# A nanobody against the CS1 type fimbrial major subunit

How does a protein grip a surface that mixes charged side chains, a few greasy ones and a glycine loop with little but backbone to offer? That was the problem posed by this site on the CS1 type fimbrial major subunit from Gammaproteobacteria. Every structure and outcome here was computed, and none was measured.

Target sequence: MPTEAFYVQPIGGDNWISTPQKLAYNPYTKKLDKLSKQMEAKSTIGSITGYLTNPAVMASGSDNIALSVKLGGVALSTTSTEVIKADDAKTGKLLELEVIPADAPVNGYAPGSYQGVVSMIFESEAP

Starting nanobody: EVQLQASGGGLVQPGGSLRLSCAASGILFGLFNVSWYRQAPGKQREVVATIHSNGEPLYQDSVEGRFTISRDMAKNTVYLQMNSLKPEDTAVYFCNAVRRPNRLEDYWGQGTQVTVSS

Structure prediction before any mutation:
Amino acid sequence: MPTEAFYVQPIGGDNWISTPQKLAYNPYTKKLDKLSKQMEAKSTIGSITGYLTNPAVMASGSDNIALSVKLGGVALSTTSTEVIKADDAKTGKLLELEVIPADAPVNGYAPGSYQGVVSMIFESEAP
Amino acid sequence: EVQLQASGGGLVQPGGSLRLSCAASGILFGLFNVSWYRQAPGKQREVVATIHSNGEPLYQDSVEGRFTISRDMAKNTVYLQMNSLKPEDTAVYFCNAVRRPNRLEDYWGQGTQVTVSS
């Protein structure tokens, strides 16, 4: 008898999702590091879809740095998209979550303290 | 004192196989989620396989079908059978044991080097 399961969560029970994360700036390369976290996901219900509740950005006043958010290589946007098809979701997968800041413009990032929230929703529905 | 001892690394040709072992003292793996991580030079450490305390295995896409995680409760040891090895599997491999749901205990073994090269 199969046990019903649906989760998308940090591996090892790490609760980093609910704490601020810092994307380190390298002054020699002039680049921000990406956030990379290991996730586990499974669903016995159906495929797993995901979306962002708002566009992912970090802001300092009127200056923005766009954030690209990927789970298992699948880009997330405000439009729901399939991240894991049903057959793979049923067995479960280990996936990388990436939050990738846009490269600086030619003159570099404007100075400031950049902050933002990435809010993700995952769903699983029977066909 | 809790110790995780990872072993079984080595040099193999592409297409070859290795079996890694993670033996524990001071804990019983049946209470833990046990994972194999790997770290290649210049890259972040990534998980490749996990076996949950209930025996459920999960895999990263890049290794699924080639790697098998298993455990022997009598020997208190978790294994990673690595088949069809590729150069991109070259890394230091680490085992990790975490007690869920509250992450009350989190233990790491020392790494074992796996090199896949012709």

Residues are numbered sequentially along each chain, without an antibody numbering scheme. In the starting model, the binder's CDR2 lay along the target's Gly92, Lys93 and Leu94 and reached Glu40 and Lys42, while CDR3 met the loop around target Gly12. Each candidate was built on, and compared with, the best design so far: the baseline.

Candidate 1. T50K replaced the binder's Thr50, a CDR2 residue that packed against target Leu94. The edit was expected to weaken the complex greatly, and the baseline stayed. No reliable binding arrangement emerged, so there were no new contacts to read. A long, charged lysine was probably hard to accommodate where a compact side chain had met a leucine.

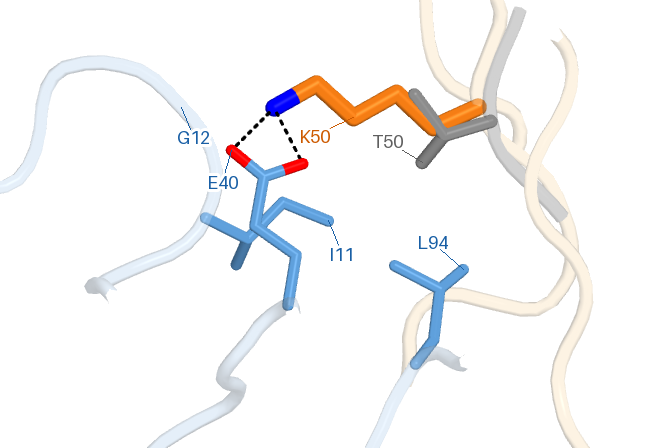
T50K, with the old side chain gray, the new one orange, and target Ile11, Gly12, Glu40 and Leu94 blue. Each close-up shows one of several predicted models, with close polar atoms joined by dashes; some don't hold up in repeat predictions, and the text doesn't count them.

Candidate 2. Y59V changed CDR2's Tyr59, whose backbone hydrogen-bonded to that of target Leu94. Predicted binding was far worse than the baseline's, and the edit was dropped. The model could not place the binder with confidence. Valine can make the same backbone bond, so the tyrosine side chain may have helped hold this stretch in position.

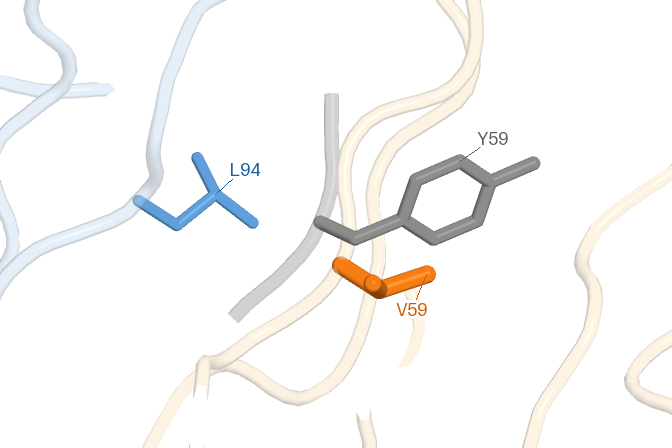
Y59V beside target Leu94.

Candidate 3. P57T replaced Pro57 in CDR2, which only grazed target Thr91. Taken alone, this variant was predicted to bind more tightly, and it became the baseline. Threonine also just brushed Thr91, but the binder's Glu56 gained a hydrogen bond to target Tyr7, while its Leu58 lost contact with target Lys93. Removing proline's ring may have let the backbone settle differently.

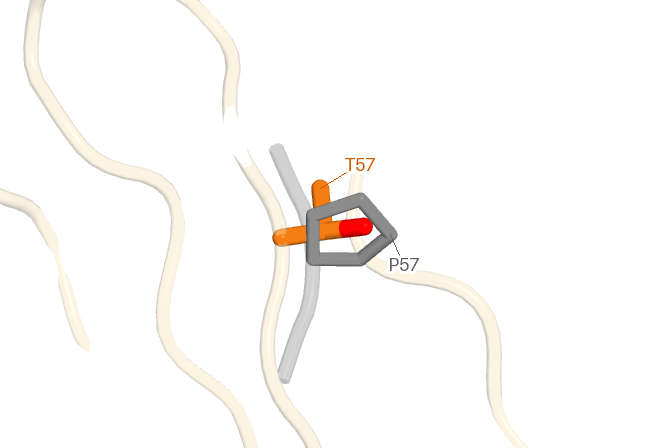
P57T, with no target residue near enough to be drawn.

Candidate 4. L58A and Y59F came together in CDR2, where Leu58 had rested on target Gly92 and Leu94 and Tyr59 had made its backbone bond to Leu94. The pair made a much looser predicted binder and was discarded. No dependable complex was found. One edit removed hydrophobic bulk and the other a hydroxyl, and this candidate could not separate their effects.

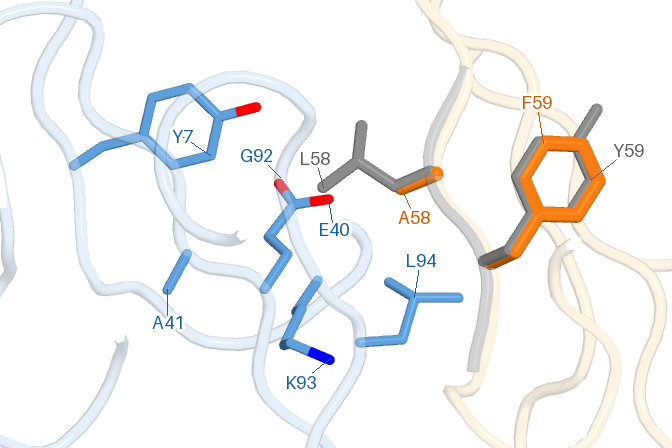
L58A and Y59F laid onto the earlier design's pose, with target Tyr7, Glu40, Ala41, Gly92, Lys93 and Leu94.

Candidate 5. L58A alone shortened the binder's leucine that lay on target Gly92 and Leu94. The modelled association deteriorated sharply, and the baseline stood. Again the binder's position was uncertain, plausibly because a methyl group could not fill the leucine's space. This edit was enough to account for the previous result, leaving Y59F unjudged.

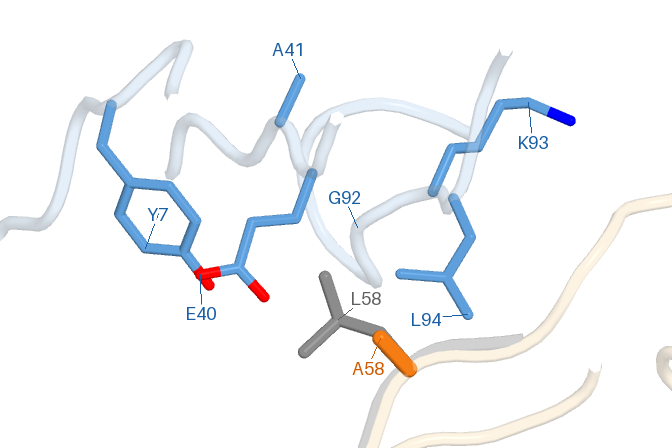
L58A laid onto the earlier design's pose, with target Tyr7, Glu40, Ala41, Gly92, Lys93 and Leu94.

Candidate 6. E56D was paired with N102P. In CDR2, Glu56 had hydrogen-bonded to target Tyr7 and both packed against and formed a salt bridge with target Lys42; in CDR3, Asn102 had no stable contact. The edits were expected to strengthen the complex, and both joined P57T in the baseline. Asp56 kept only the salt bridge, and Pro102 made no lasting contact. The binder's His52 now packed against Tyr7 and its Leu58 regained target Lys93, although framework Gln44 lost its hydrogen bond to target Ser36. A shorter acid may have made room near Tyr7, or proline may have steadied CDR3; neither edit was tested alone.

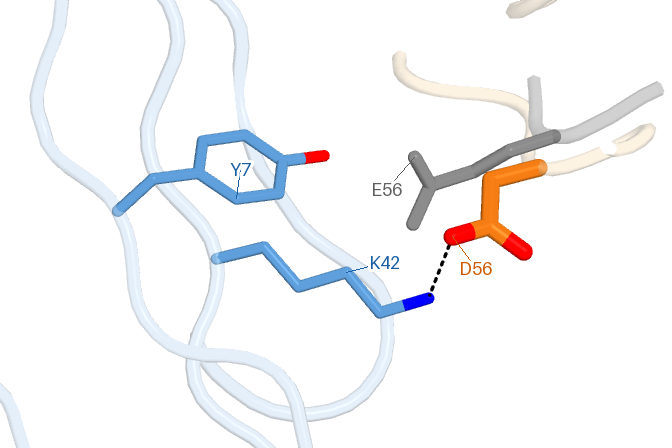
E56D with target Tyr7 and Lys42.

Candidate 7. T50Q returned to the binder's threonine against target Leu94. Binding was computed to be worse than the baseline's, so threonine stayed. Glutamine still touched Leu94, and the binder's Gln44 recovered its bond to target Ser36, so the contacts did not explain the decline. Together with lysine, the result suggested that long polar side chains fit poorly here.

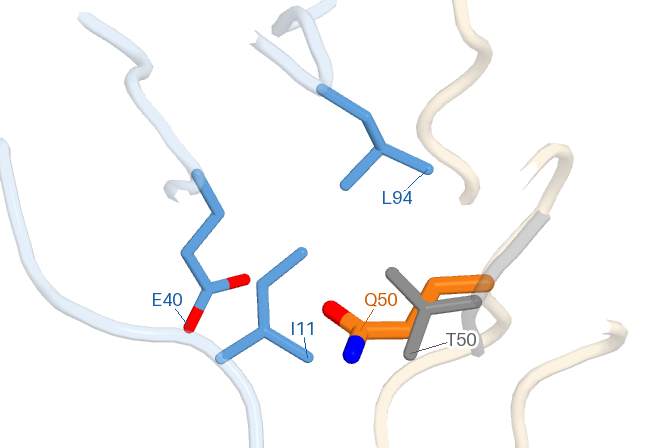
T50Q with target Ile11, Glu40 and Leu94.

Candidate 8. D56S and L58I altered the binder's salt bridge to target Lys42 and its leucine on target Gly92, Lys93 and Leu94. This variant was predicted to bind far less tightly and was set aside. It yielded no trustworthy docked structure. Serine removed a charge and isoleucine moved a branch toward the backbone, and either could have mattered.

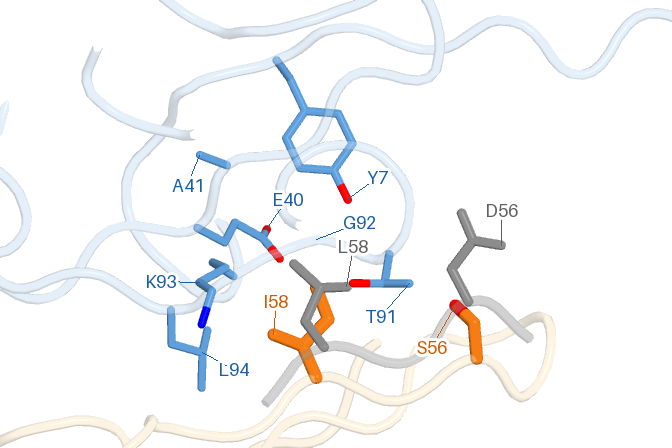
L58I and D56S with target Tyr7, Glu40, Ala41, Thr91, Gly92, Lys93 and Leu94.

Candidate 9. D56T accompanied R100K. The binder's Asp56 had paired with target Lys42, while Arg100 in CDR3 had a salt bridge to target Glu40 and a hydrogen bond to the backbone of target Pro10. The edits made the binder much looser in the prediction, and neither was kept. No convincing pose remained. Threonine lacks the acid's charge and lysine offers fewer hydrogen-bonding options than arginine, but the blame could not be apportioned.

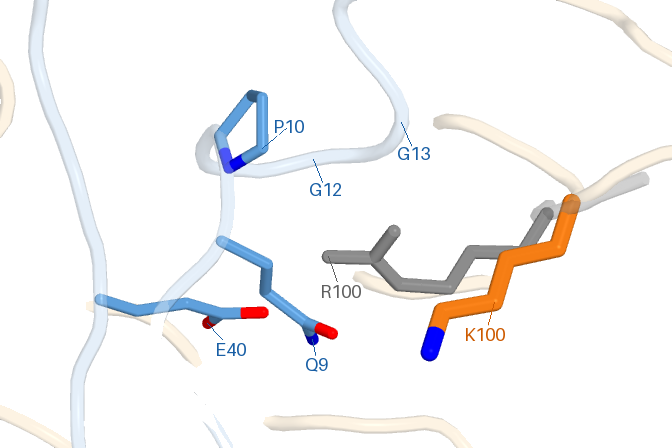
R100K with target Gln9, Pro10, Gly12, Gly13 and Glu40.

Candidate 10. Y59W enlarged the binder's aromatic residue whose backbone bonded to target Leu94. The computed association deteriorated, and tyrosine was retained. The backbone bond survived, but framework Asp61 no longer packed against target Lys93. A ring may have preserved the local structure better than valine did, with the bulkier indole still disturbing its neighbours.

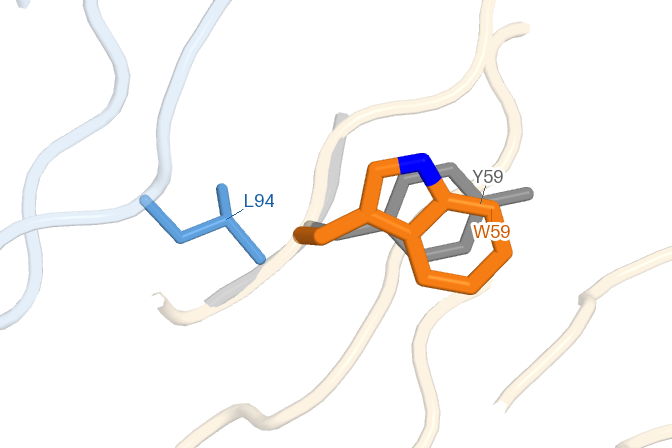
Y59W beside target Leu94.

Candidate 11. D56M and V98I changed the binder's partner for target Lys42 and a CDR3 valine resting on target Gly12. They were expected to weaken the complex severely, leaving the baseline in place. The binder could not be positioned reliably. Lost charge or crowding at the glycine could have been responsible. All three candidates lacking an acid at position 56 had fared badly, though each carried a second edit.

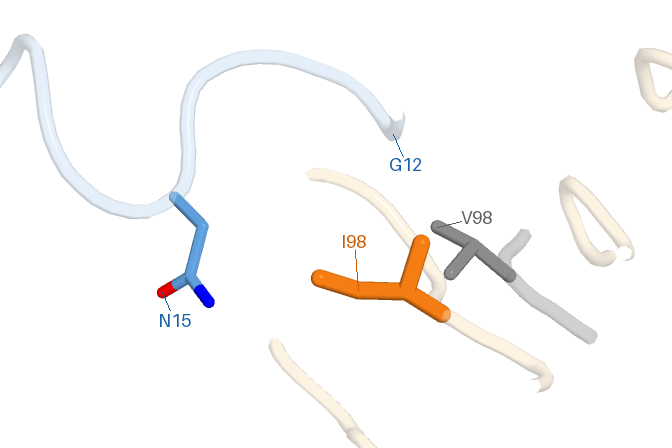
V98I with target Gly12 and Asn15.

Candidate 12. Y59D put an acid in place of the binder's tyrosine, at the backbone bond to target Leu94. Predicted binding fell far below the baseline's, and the edit was rejected. Yet the bond persisted, Asp59 formed a salt bridge with target Lys93, and framework Gln60 gained a hydrogen bond to target Gln38 and packing against Leu94. The binder's Glu64 lost its own bridge to Lys93. These contacts hardly explained so large a drop; as with valine, the missing ring may have mattered.

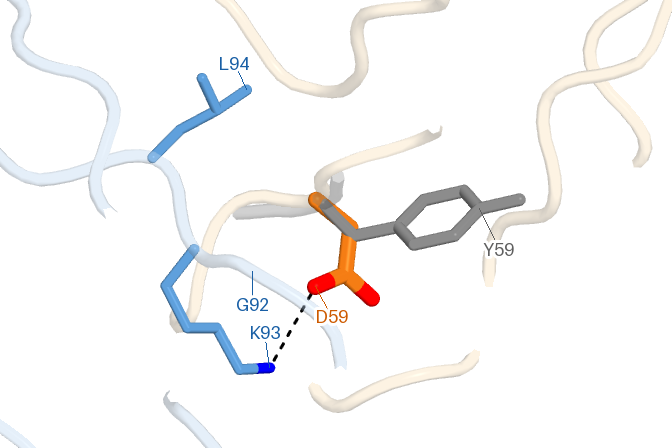
Y59D with target Gly92, Lys93 and Leu94.

Candidate 13. L58I, now alone, reshaped the binder's leucine on target Gly92, Lys93 and Leu94. The variant was predicted to bind less tightly and was not adopted. Isoleucine kept those contacts and added target Tyr7, but the binder's Thr50 lost Leu94, Tyr59 lost its backbone bond, and Asp61 lost its packing on Lys93. Branching near the backbone probably displaced this stretch. The decline was milder than in candidate 8, suggesting that D56S had added harm there.

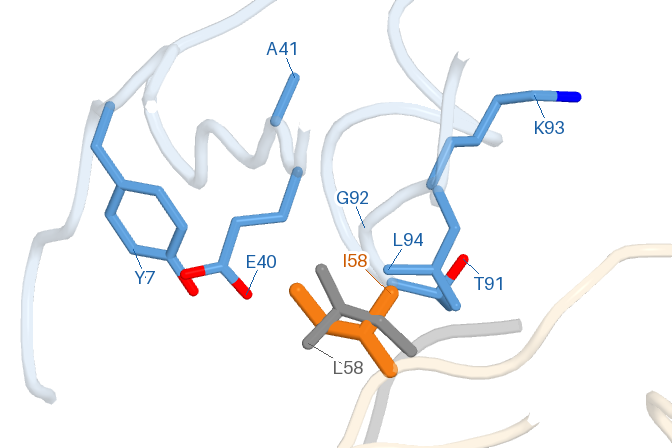
L58I with target Tyr7, Glu40, Ala41, Thr91, Gly92, Lys93 and Leu94.

Candidate 14. L58F placed a ring where the same leucine met target Gly92, Lys93 and Leu94. It made a far looser predicted binder, and leucine stayed. No credible pose was obtained. With smaller, rebranched and larger replacements all faring worse, this spot appeared to select for shape as well as hydrophobicity.

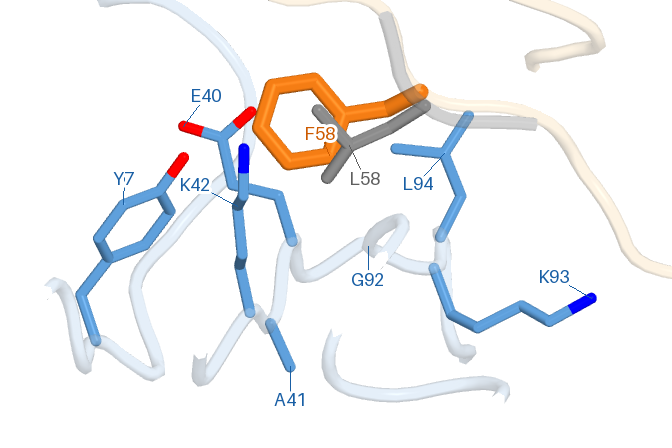
L58F with target Tyr7, Glu40, Ala41, Lys42, Gly92, Lys93 and Leu94.

Candidate 15. P101L replaced a CDR3 proline that had no stable contact with the target. The modelled association improved, and this became the baseline. Leucine made no lasting contact either. Instead, the binder's Arg100 gave up target Pro10 and Glu40 and hydrogen-bonded to the backbone of target Gly12. Releasing the proline's constraint may have let CDR3 sit better on the glycine loop, even at the cost of a salt bridge.

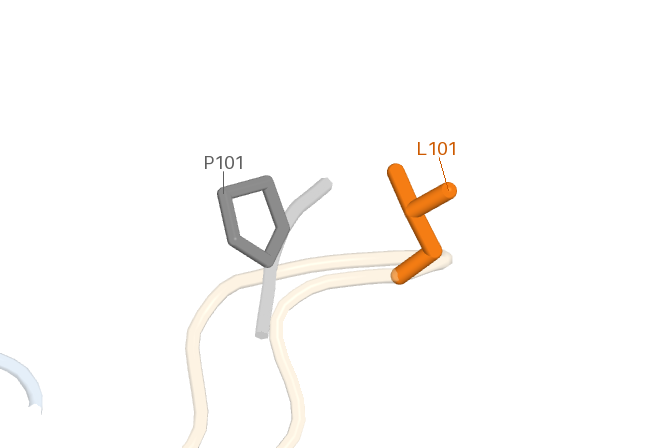
P101L, with no target residue close enough to be shown.

Candidate 16. V98H replaced the CDR3 valine lying on target Gly12 and Gly13. The edit was expected to weaken the complex, and it was not carried forward. Histidine touched both glycines, but the binder's Leu104 lost contact with Gly13. The larger, more polar ring may have kept the two loops from lying close.

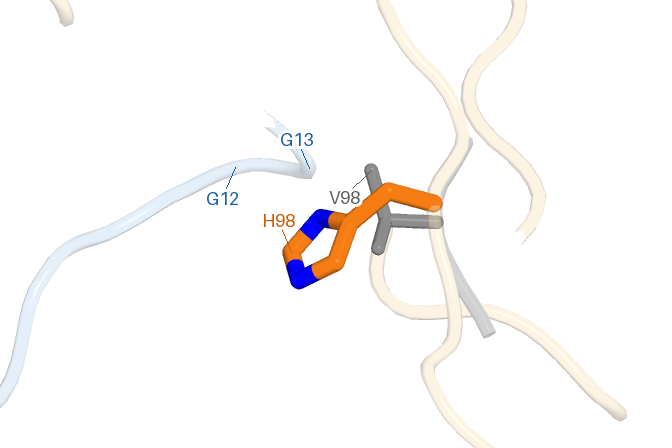
V98H with target Gly12 and Gly13.

The best design was candidate 15, carrying E56D, P57T, P101L and N102P. It was predicted to bind far better than the start, with moderate confidence in the modelled interface.

Final nanobody: EVQLQASGGGLVQPGGSLRLSCAASGILFGLFNVSWYRQAPGKQREVVATIHSNGDTLYQDSVEGRFTISRDMAKNTVYLQMNSLKPEDTAVYFCNAVRRLPRLEDYWGQGTQVTVSS

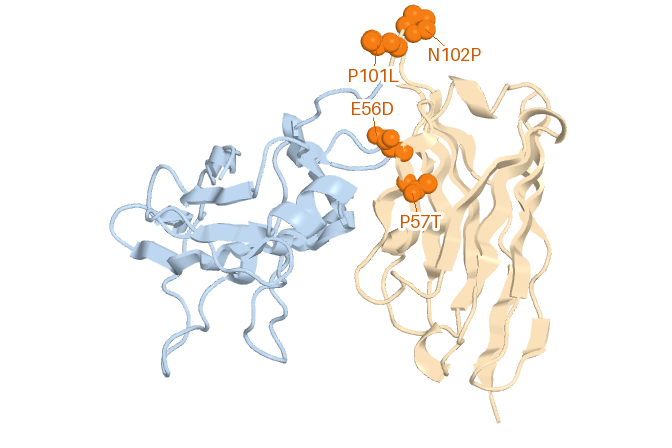
The whole final complex, with the target pale blue, the binder pale orange, and side chains that differ from the start as orange spheres.

What, then, did this target want? Around its Ile11 and Gly92 to Leu94, the predictions favored a close fit: compact threonine at binder position 50, leucine at 58, and tyrosine at 59, whose backbone paired with Leu94. The binder's Val47 also packed here, though it was never varied.

For the target's lysines, the models favored acids: binder Asp56 facing Lys42, on evidence from paired edits, and the untested Asp61 facing Lys93. Binder His52, also untested, linked target Tyr7 and Glu40. On the glycine loop, the preferred design laid a small hydrophobic Val98 beside Leu104 and Asp106, with Arg100 hydrogen-bonding to the backbone of target Gly12 and to Asn15.

The predictions argued against long polar residues at binder position 50, reshaping Leu58, swapping Tyr59 for valine, aspartate or tryptophan, histidine at 98 and, less certainly, removing the charge at 56. They favored exploring loop residues beside these anchors, since every improvement included adding or removing a proline at a position that made little or no contact with the target.